The target was a bacterial response regulator receiver protein, from a family that relays signals by accepting a phosphoryl group on an aspartate.

Target sequence: MRKILIIDDSLYQRRSIRKILSQKPYEIQEATNGREGLEMLKSYQPDCVILDILMPDMDGLAFLATTQKQGETTPIIVLTADIQETTRRECQRLGASAIEYKPLSPLDSEKFLEMVERIIQSKGGAST

Starting design, a 71-residue minibinder: SKKGVPFKIQARDKKGKLVTIKEKLDKNGEAEVKIPLTKYKPDFKLHTDDDDPEVSAKREGNDLVIRIRKV

Structure prediction before any mutation:
Amino acid sequence: MRKILIIDDSLYQRRSIRKILSQKPYEIQEATNGREGLEMLKSYQPDCVILDILMPDMDGLAFLATTQKQGETTPIIVLTADIQETTRRECQRLGASAIEYKPLSPLDSEKFLEMVERIIQSKGGAST
Amino acid sequence: SKKGVPFKIQARDKKGKLVTIKEKLDKNGEAEVKIPLTKYKPDFKLHTDDDDPEVSAKREGNDLVIRIRKV
């Protein structure tokens, strides 16, 4: 069973993501801030992380930088409304596996799920 | 009373400060929030207890315009 960790301080956004993910037999846990997300990354050991950038205290870029420094190999999908190329390049430089743009539409749920599966499958072949 | 459902929009100003904008849906269950891109980065986050609002975001001139509608 694939394990997904959602890191986002917005109840609305976590519910939206969970509703889309519920179309697959994923185990899902949620963190409401970046520090909790780092703890759960270790304890839950998810197959994929869905990370929002816009959070108080430890934002998503700080989270990415921290996990990269720690040598974390779990794929991280970034969620943002910022379509600027500089933001995309920074997320990639910090090790994000993909960038998904908000607001997430239920009409795009199939594409989102296909991307999540692709990201998990590509990582499963790269270990060790 | 027919008061609108409250919601919050978070955005980050160009200095990196997180700013929270508190609003309410109108009588039709709709709202529009304009984020001036001269002062803010073009990202946002919606906070609401509503299960299923329709949300769109579009750049219109120098604003990021966020529209919310209760379905």
């Amino acid at each position: 069973m694939r394990k997904i960790l959602i890191i986002d301080d917005s109840l609305y956004q976590r519910r939206s993501i969970r509703k889309i993910l519920s179309q697959k037999p994923y185990e899902i846990q949620e963190a409401t801030n970046g520090r909790e997300g780092l703890e759960m990354l270790k304890s839950y050991q998810p197959d994929c992380v869905i990370l929002d950038i816009l959070m108080p205290d430890m934002d998503g870029l700080a989270f990415l930088a921290t996990t990269q420094k720690q040598g974390e190999t779990t794929p991280i999908i970034v969620l943002t409304a910022d379509i600027q190329e500089t933001t995309r390049r920074e997320c990639q430089r910090l090790g994000a596996s993909a960038i998904e743009y908000k607001p997430l539409s239920p009409l795009d749920s199939e594409k989102f799920l296909e991307m999540v599966e692709r990201i998990i499958q590509s990582k499963g072949g790269a270990s060790t | 009373s027919k008061k609108g459902v409250p919601f919050k929009i978070q955005a980050r100003d160009k200095k990196g400060k997180l700013v929270t904008i508190k609003e309410k849906l109108d009588k039709n269950g709709e709202a529009e929030v304009k984020i001036p891109l001269t002062k803010y980065k073009p990202d946002f986050k919606l906070h609401t207890d509503d299960d299923d609002p329709e949300v769109s975001a579009k750049r219109e001139g120098n604003d990021l315009v966020i529209r919310i509608r209760k379905v």

The site centred on an acidic pocket formed by target D8, D9 and D52. Around it lay a helix bearing Y12, R15 and K19, and loops bearing L54, P56, A81, D82, K102 and P103. All structures and effects on binding were computed rather than measured, and may be mistaken. The starting design served as the first lead.

The first variant, K to H at position 45, L to V at position 46 and D to N at position 52, was predicted to impair binding severely. No reliable pose emerged. In the lead, binder K45 formed salt bridges in the acidic pocket, L46 lay against target Y12, and binder D52 paired with target K19. Lost charge pairing was a plausible cause, but no swap could be singled out.

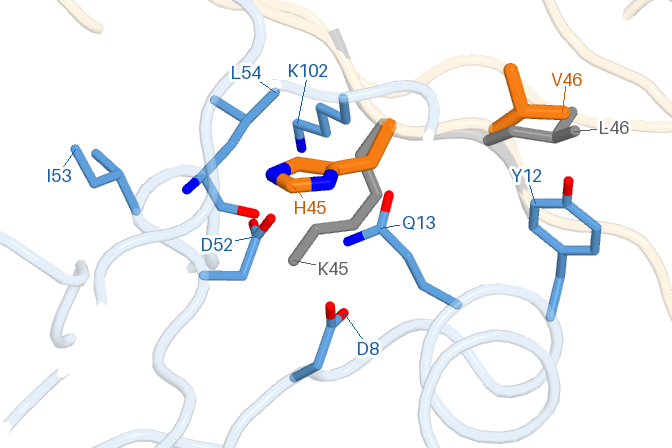
K to H at position 45 and L to V at position 46, laid onto the earlier pose near target D8, Y12 and D52, with old side chains gray, new ones orange and target residues blue. Only one of the repeated predictions is pictured each time, with dashes for its possible hydrogen bonds; the text counts only contacts that most of the models share.

What L to I at position 46 did, in the prediction, was leave binding about as it was. This strand residue kept its packing on target Y12 and its backbone hydrogen bond to S10, and added another to Q13. Binder P53 also gained a backbone hydrogen bond to Y12. The swap was not kept.

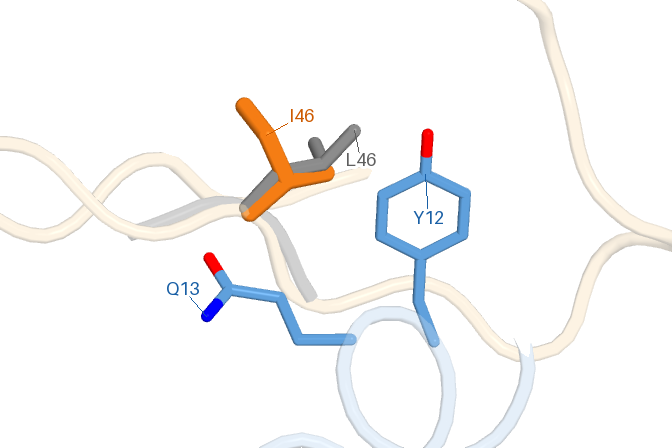
L to I at position 46, with target Y12 and Q13.

The next entry, F to E at position 44, was a large predicted regression from the current lead. The complex could no longer be placed with confidence. The binder's loop residue F44 had packed on target A81 and P103, with its backbone hydrogen-bonded to K102. A charged carboxylate was presumably a poor substitute for a ring on that nonpolar surface.

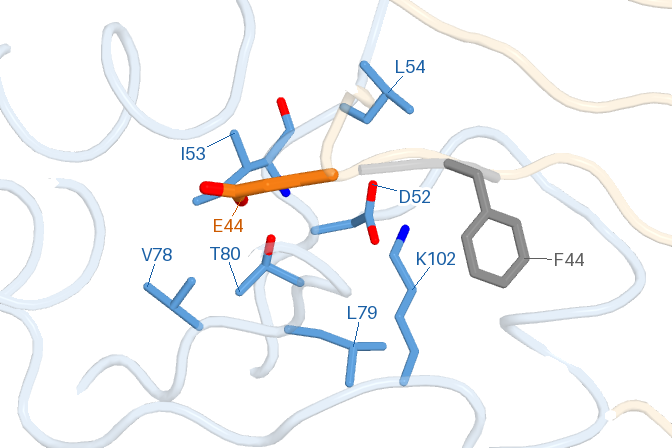
F to E at position 44, laid onto the earlier pose near target D52, T80 and K102.

With H to S at position 47, predicted binding worsened sharply. The binder's strand residue H47 had rested on target D9 and S10, and the variant had no dependable pose. Serine may have been too small to cover the rim of the pocket.

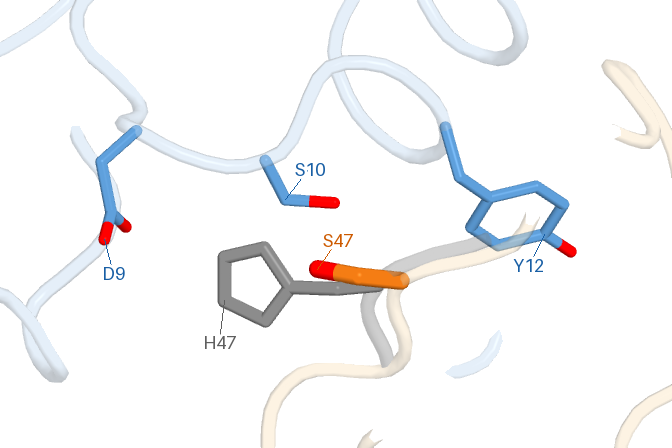
H to S at position 47, laid onto the earlier pose near target D9, S10 and Y12.

Applied to the current lead, R to S at position 12, D to Q at position 49 and S to A at position 56 strongly disfavored modelled binding. The docking became uncertain. Binder R12 had packed on target L54 and hydrogen-bonded to the M55 backbone, which a short serine would struggle to reach. However, the backbone of binder D49 had bonded to target R15 and binder S56 had grazed P103, so the cause remained open.

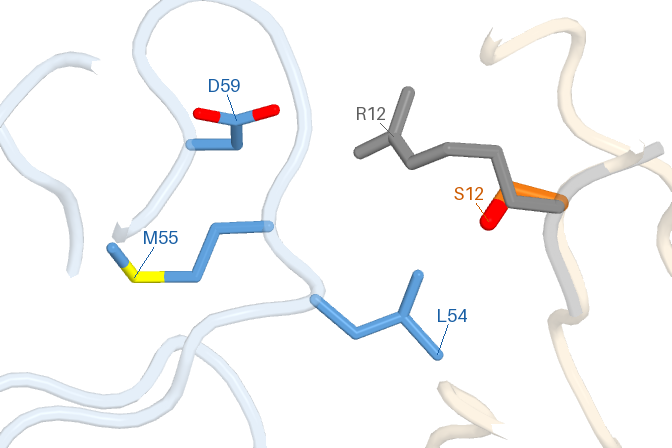
R to S at position 12, laid onto the earlier pose near target L54, M55 and D59.

P to L at position 53 was predicted to improve binding greatly, and this variant became the current lead. Packing on target Y12 gave way to a backbone hydrogen bond with it, while binder D52 lost its salt bridge to K19. A similar hydrogen bond had appeared earlier without benefit, so it hardly explained the gain. Proline fits poorly in most strands, and its removal may have eased the binder's backbone.

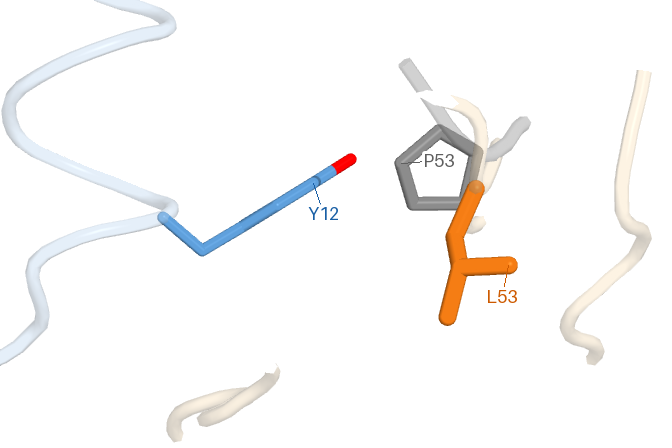
P to L at position 53, with target Y12.

I to V at position 68 essentially left predicted binding as it was. Neither side chain on this binder strand made lasting contact with the target, and the swap was set aside.

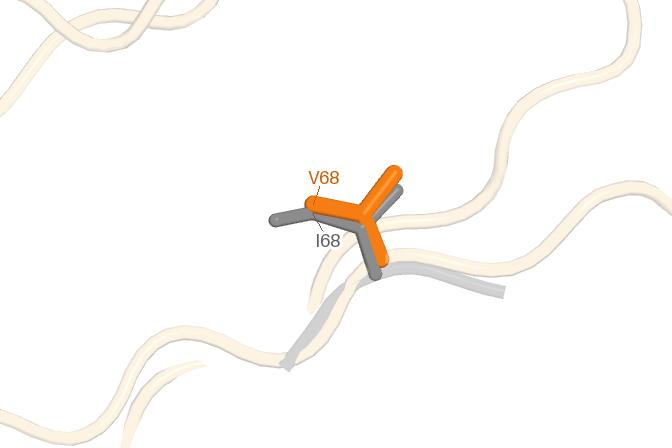
I to V at position 68, with no target residue close enough to be drawn.

K to H at position 45, now on its own, marked a steep predicted regression. No trustworthy pose remained. The binder's lysine had formed salt bridges with target D8, D9 and D52 and a hydrogen bond to the L54 backbone. Histidine, shorter and mostly uncharged, likely could neither reach into the pocket nor offset its charge. This swap alone could have accounted for the first variant's result.

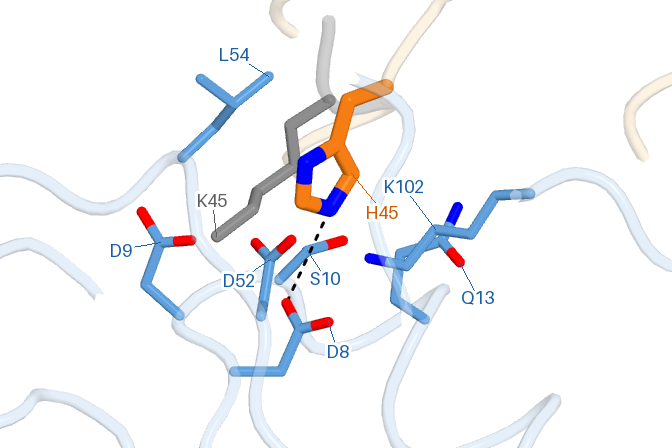
K to H at position 45, with target D8, D9, D52 and L54.

With D to Y at position 43, L to W at position 46 and V to I at position 55, computed binding fell steeply. The binder found no settled placement. Its D43 had hydrogen-bonded to target T80 and the A81 backbone and paired with K102, a charge pairing tyrosine cannot make. Added bulk where binder L46 met Y12, or where V55 met P103, could also have contributed.

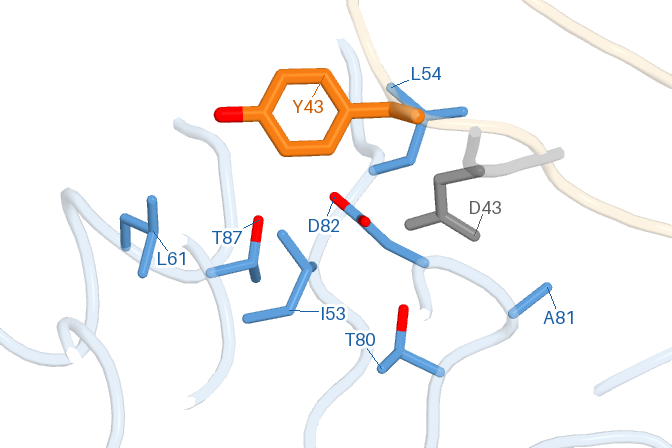
D to Y at position 43, with target T80, A81 and D82.

Applied to the current lead, L to M at position 46 was roughly neutral for predicted binding and was not retained. Like isoleucine, methionine kept the contacts with target S10 and Y12 and added a backbone hydrogen bond to Q13. The position seemed to accept several medium-sized hydrophobic side chains.

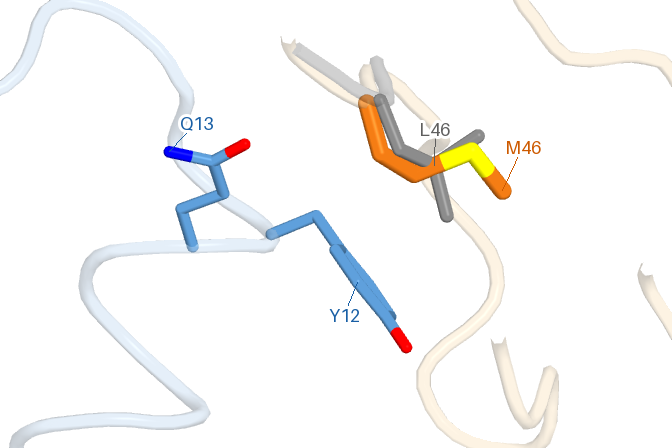
L to M at position 46, with target Y12 and Q13.

G to N at position 4, A to V at position 11 and F to W at position 44 were together predicted to improve binding, and all were carried forward. Binder position 4 stayed clear of the target, and position 11 still only brushed L54. W44 kept phenylalanine's contacts with target A81, K102 and P103, while binder V55 slipped off P103. The larger ring may have covered its patch better, but the contacts did not show which swap helped.

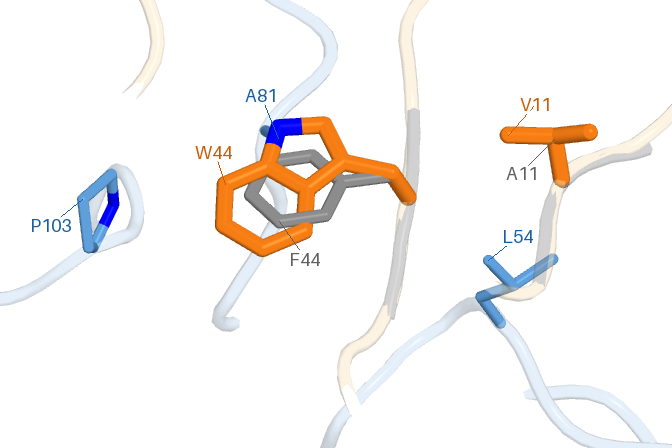
F to W at position 44 and A to V at position 11, with target L54, A81 and P103.

What L to Y at position 53 did was boost predicted binding, making this variant the current lead. The backbone hydrogen bond to target Y12 was replaced by packing against it, a natural fit for neighbouring aromatic rings. Binder W44 also settled against target K102 and binder D50 against L11, although binder D51 lost its salt bridge to R15. The gain may have been spread across these adjustments.

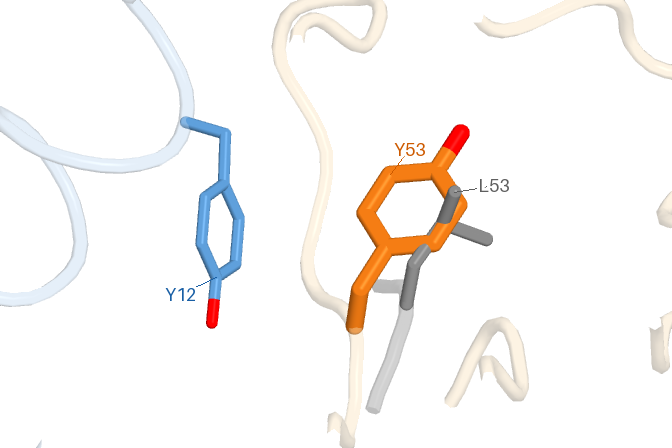
L to Y at position 53, with target Y12.

The entry combining K to R at position 45, D to N at position 52 and Y to S at position 53 was a major predicted regression. Its pose was unresolved. Arginine kept the positive charge but may have been too broad for the acidic pocket. Binder D52 also gave up the charge that had paired with target R15 and K19, and position 53 lost the ring that had lain on Y12, so arginine alone could not be blamed.

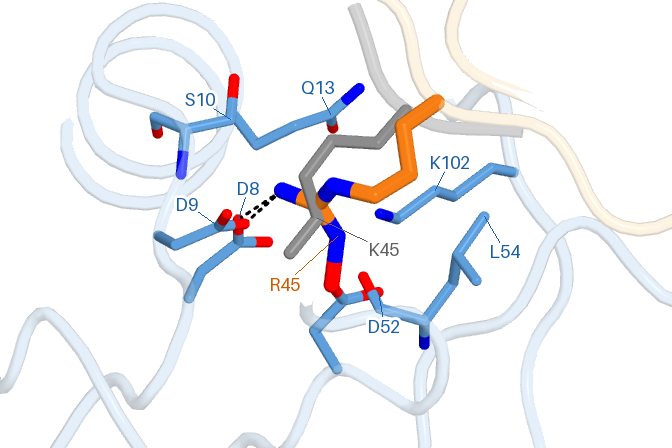
K to R at position 45, with target D8, D9 and D52.

With L to F at position 18, D to S at position 43 and D to N at position 51, modelled binding worsened greatly. Binder F18 added packing on target M55, but S43 merely rested on D82, without the former bonds to T80, A81 and K102. Binder W44 also let go of K102, and N51 only grazed R15, to which the D51 backbone had bonded. The losses pointed toward position 43 without isolating it.

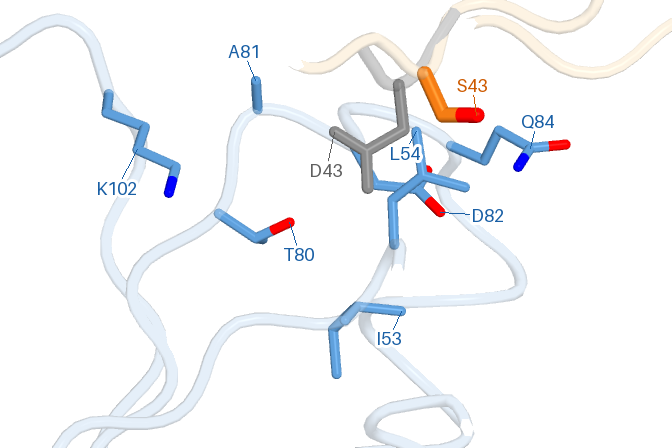
D to S at position 43, with target T80, A81, D82 and K102.

Applied to the current lead, L to V at position 18 disfavored predicted binding. The leucine on this binder strand had packed on target L54 and P56, whereas valine scarcely reached L54. The shorter side chain likely left this hydrophobic patch underfilled.

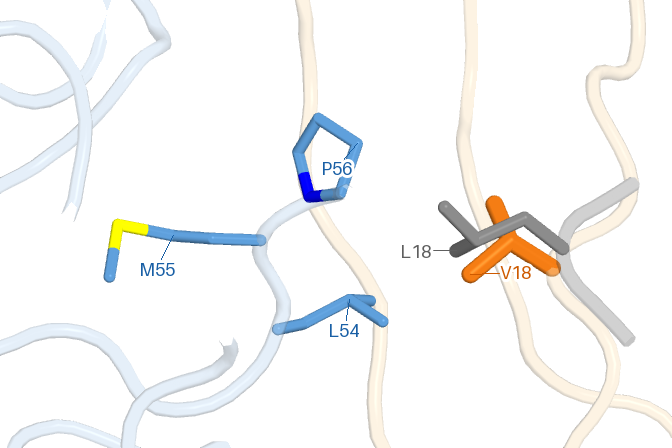
L to V at position 18, with target L54, M55 and P56.

D to L at position 49 was expected to impair binding heavily. The binder's aspartate had only skimmed target L11, and leucine packed on Y12 instead. Yet binder D43, some way off, lost its hydrogen bond to T80 and drew close to the like-charged D82. The new contact may have shifted the binder at the expense of a more valuable one.

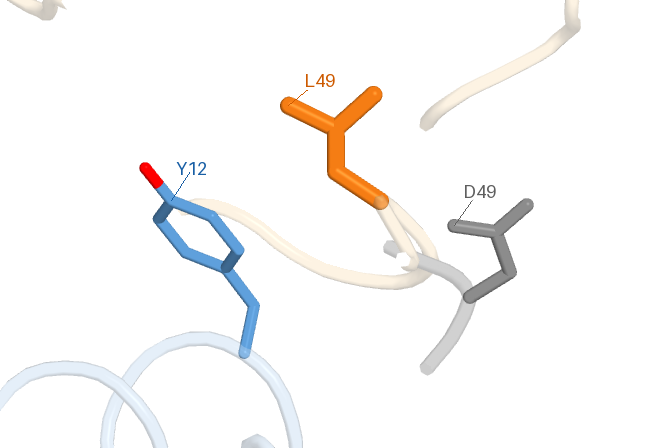
D to L at position 49, with target Y12.

The computed effect of V to K at position 11 was to reduce binding drastically. No convincing pose was found, although the valine had made only glancing contact with target L54. The contacts did not explain so large a loss, but a charge here may have disturbed the binder's own fold.

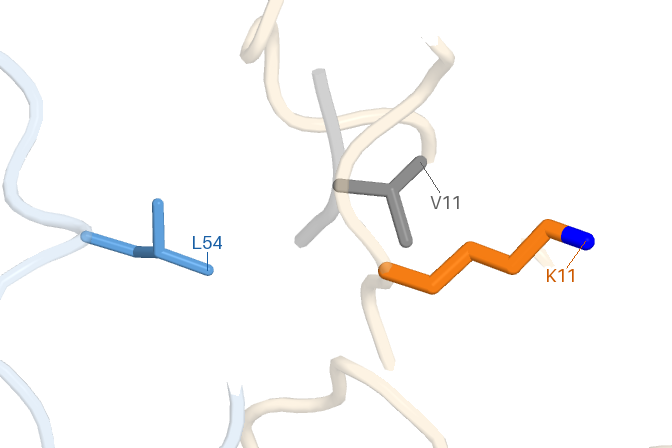
V to K at position 11, with target L54.

P to F at position 42 registered as a large predicted regression from the current lead. The binder's proline had packed on target D82, while phenylalanine lay on I83. Next door, binder D43 lost its hydrogen bonds to T80 and A81 and approached the negative D82. Proline had perhaps held the loop in the shape that D43 needed.

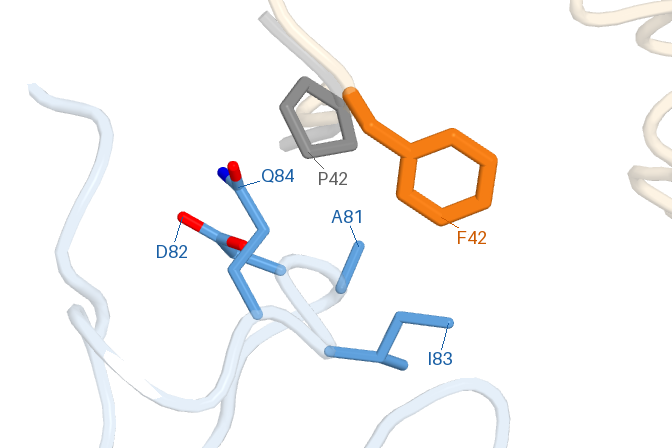
P to F at position 42, with target A81, D82, I83 and Q84.

With A to V at position 57, predicted binding worsened. The larger side chain on this binder strand turned a faint touch on target P103 into packing, but binder D43 stopped packing on A81 and W44 on K102. The extra bulk may have nudged that loop away.

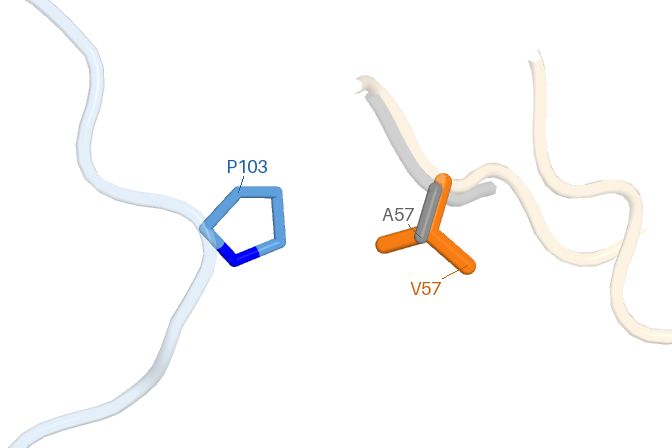
A to V at position 57, with target P103.

The best design overall was therefore the lead with tyrosine at position 53. It differed from the start by G to N at position 4, A to V at position 11, F to W at position 44 and P to Y at position 53. Its predicted binding was far better, and its modelled interface was confident.

Final design: SKKNVPFKIQVRDKKGKLVTIKEKLDKNGEAEVKIPLTKYKPDWKLHTDDDDYEVSAKREGNDLVIRIRKV

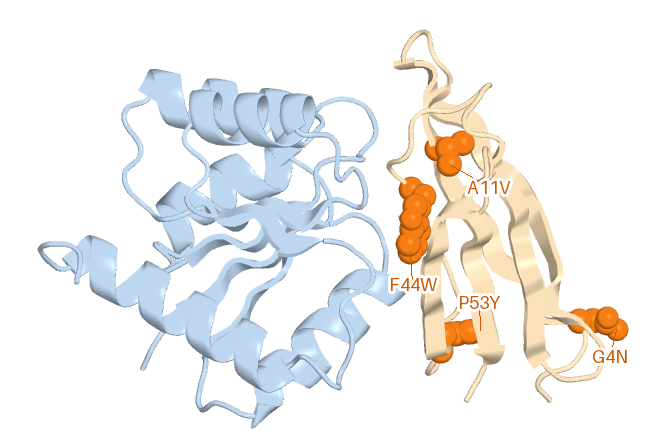
The whole final complex, with the target pale blue, the binder pale orange and the side chains that differ from the start shown as orange spheres.

The predictions favored a binder built around positions 42 to 47: proline at 42, an aspartate at 43 bonding to target T80, A81 and K102, an aromatic ring at 44 over A81 and P103, and a lysine at 45 reaching target D8, D9 and D52. Position 46 took leucine, isoleucine or methionine, and position 47 preferred histidine to serine. On the flanks, the predictions favored tyrosine at 53 against target Y12 and a leucine at 18 on L54 and P56. Binder R12, D50 and D52 also formed salt bridges with the target in the final model, though none was tested alone.

The changes to avoid, by the same predictions, were histidine at 45, a charge at 11 or 44, a shorter side chain at 18 or 47, and hydrophobic bulk at 42, 49 or 57. New packing at the edges did not pay when it came with a looser grip by the binder's D43 and W44.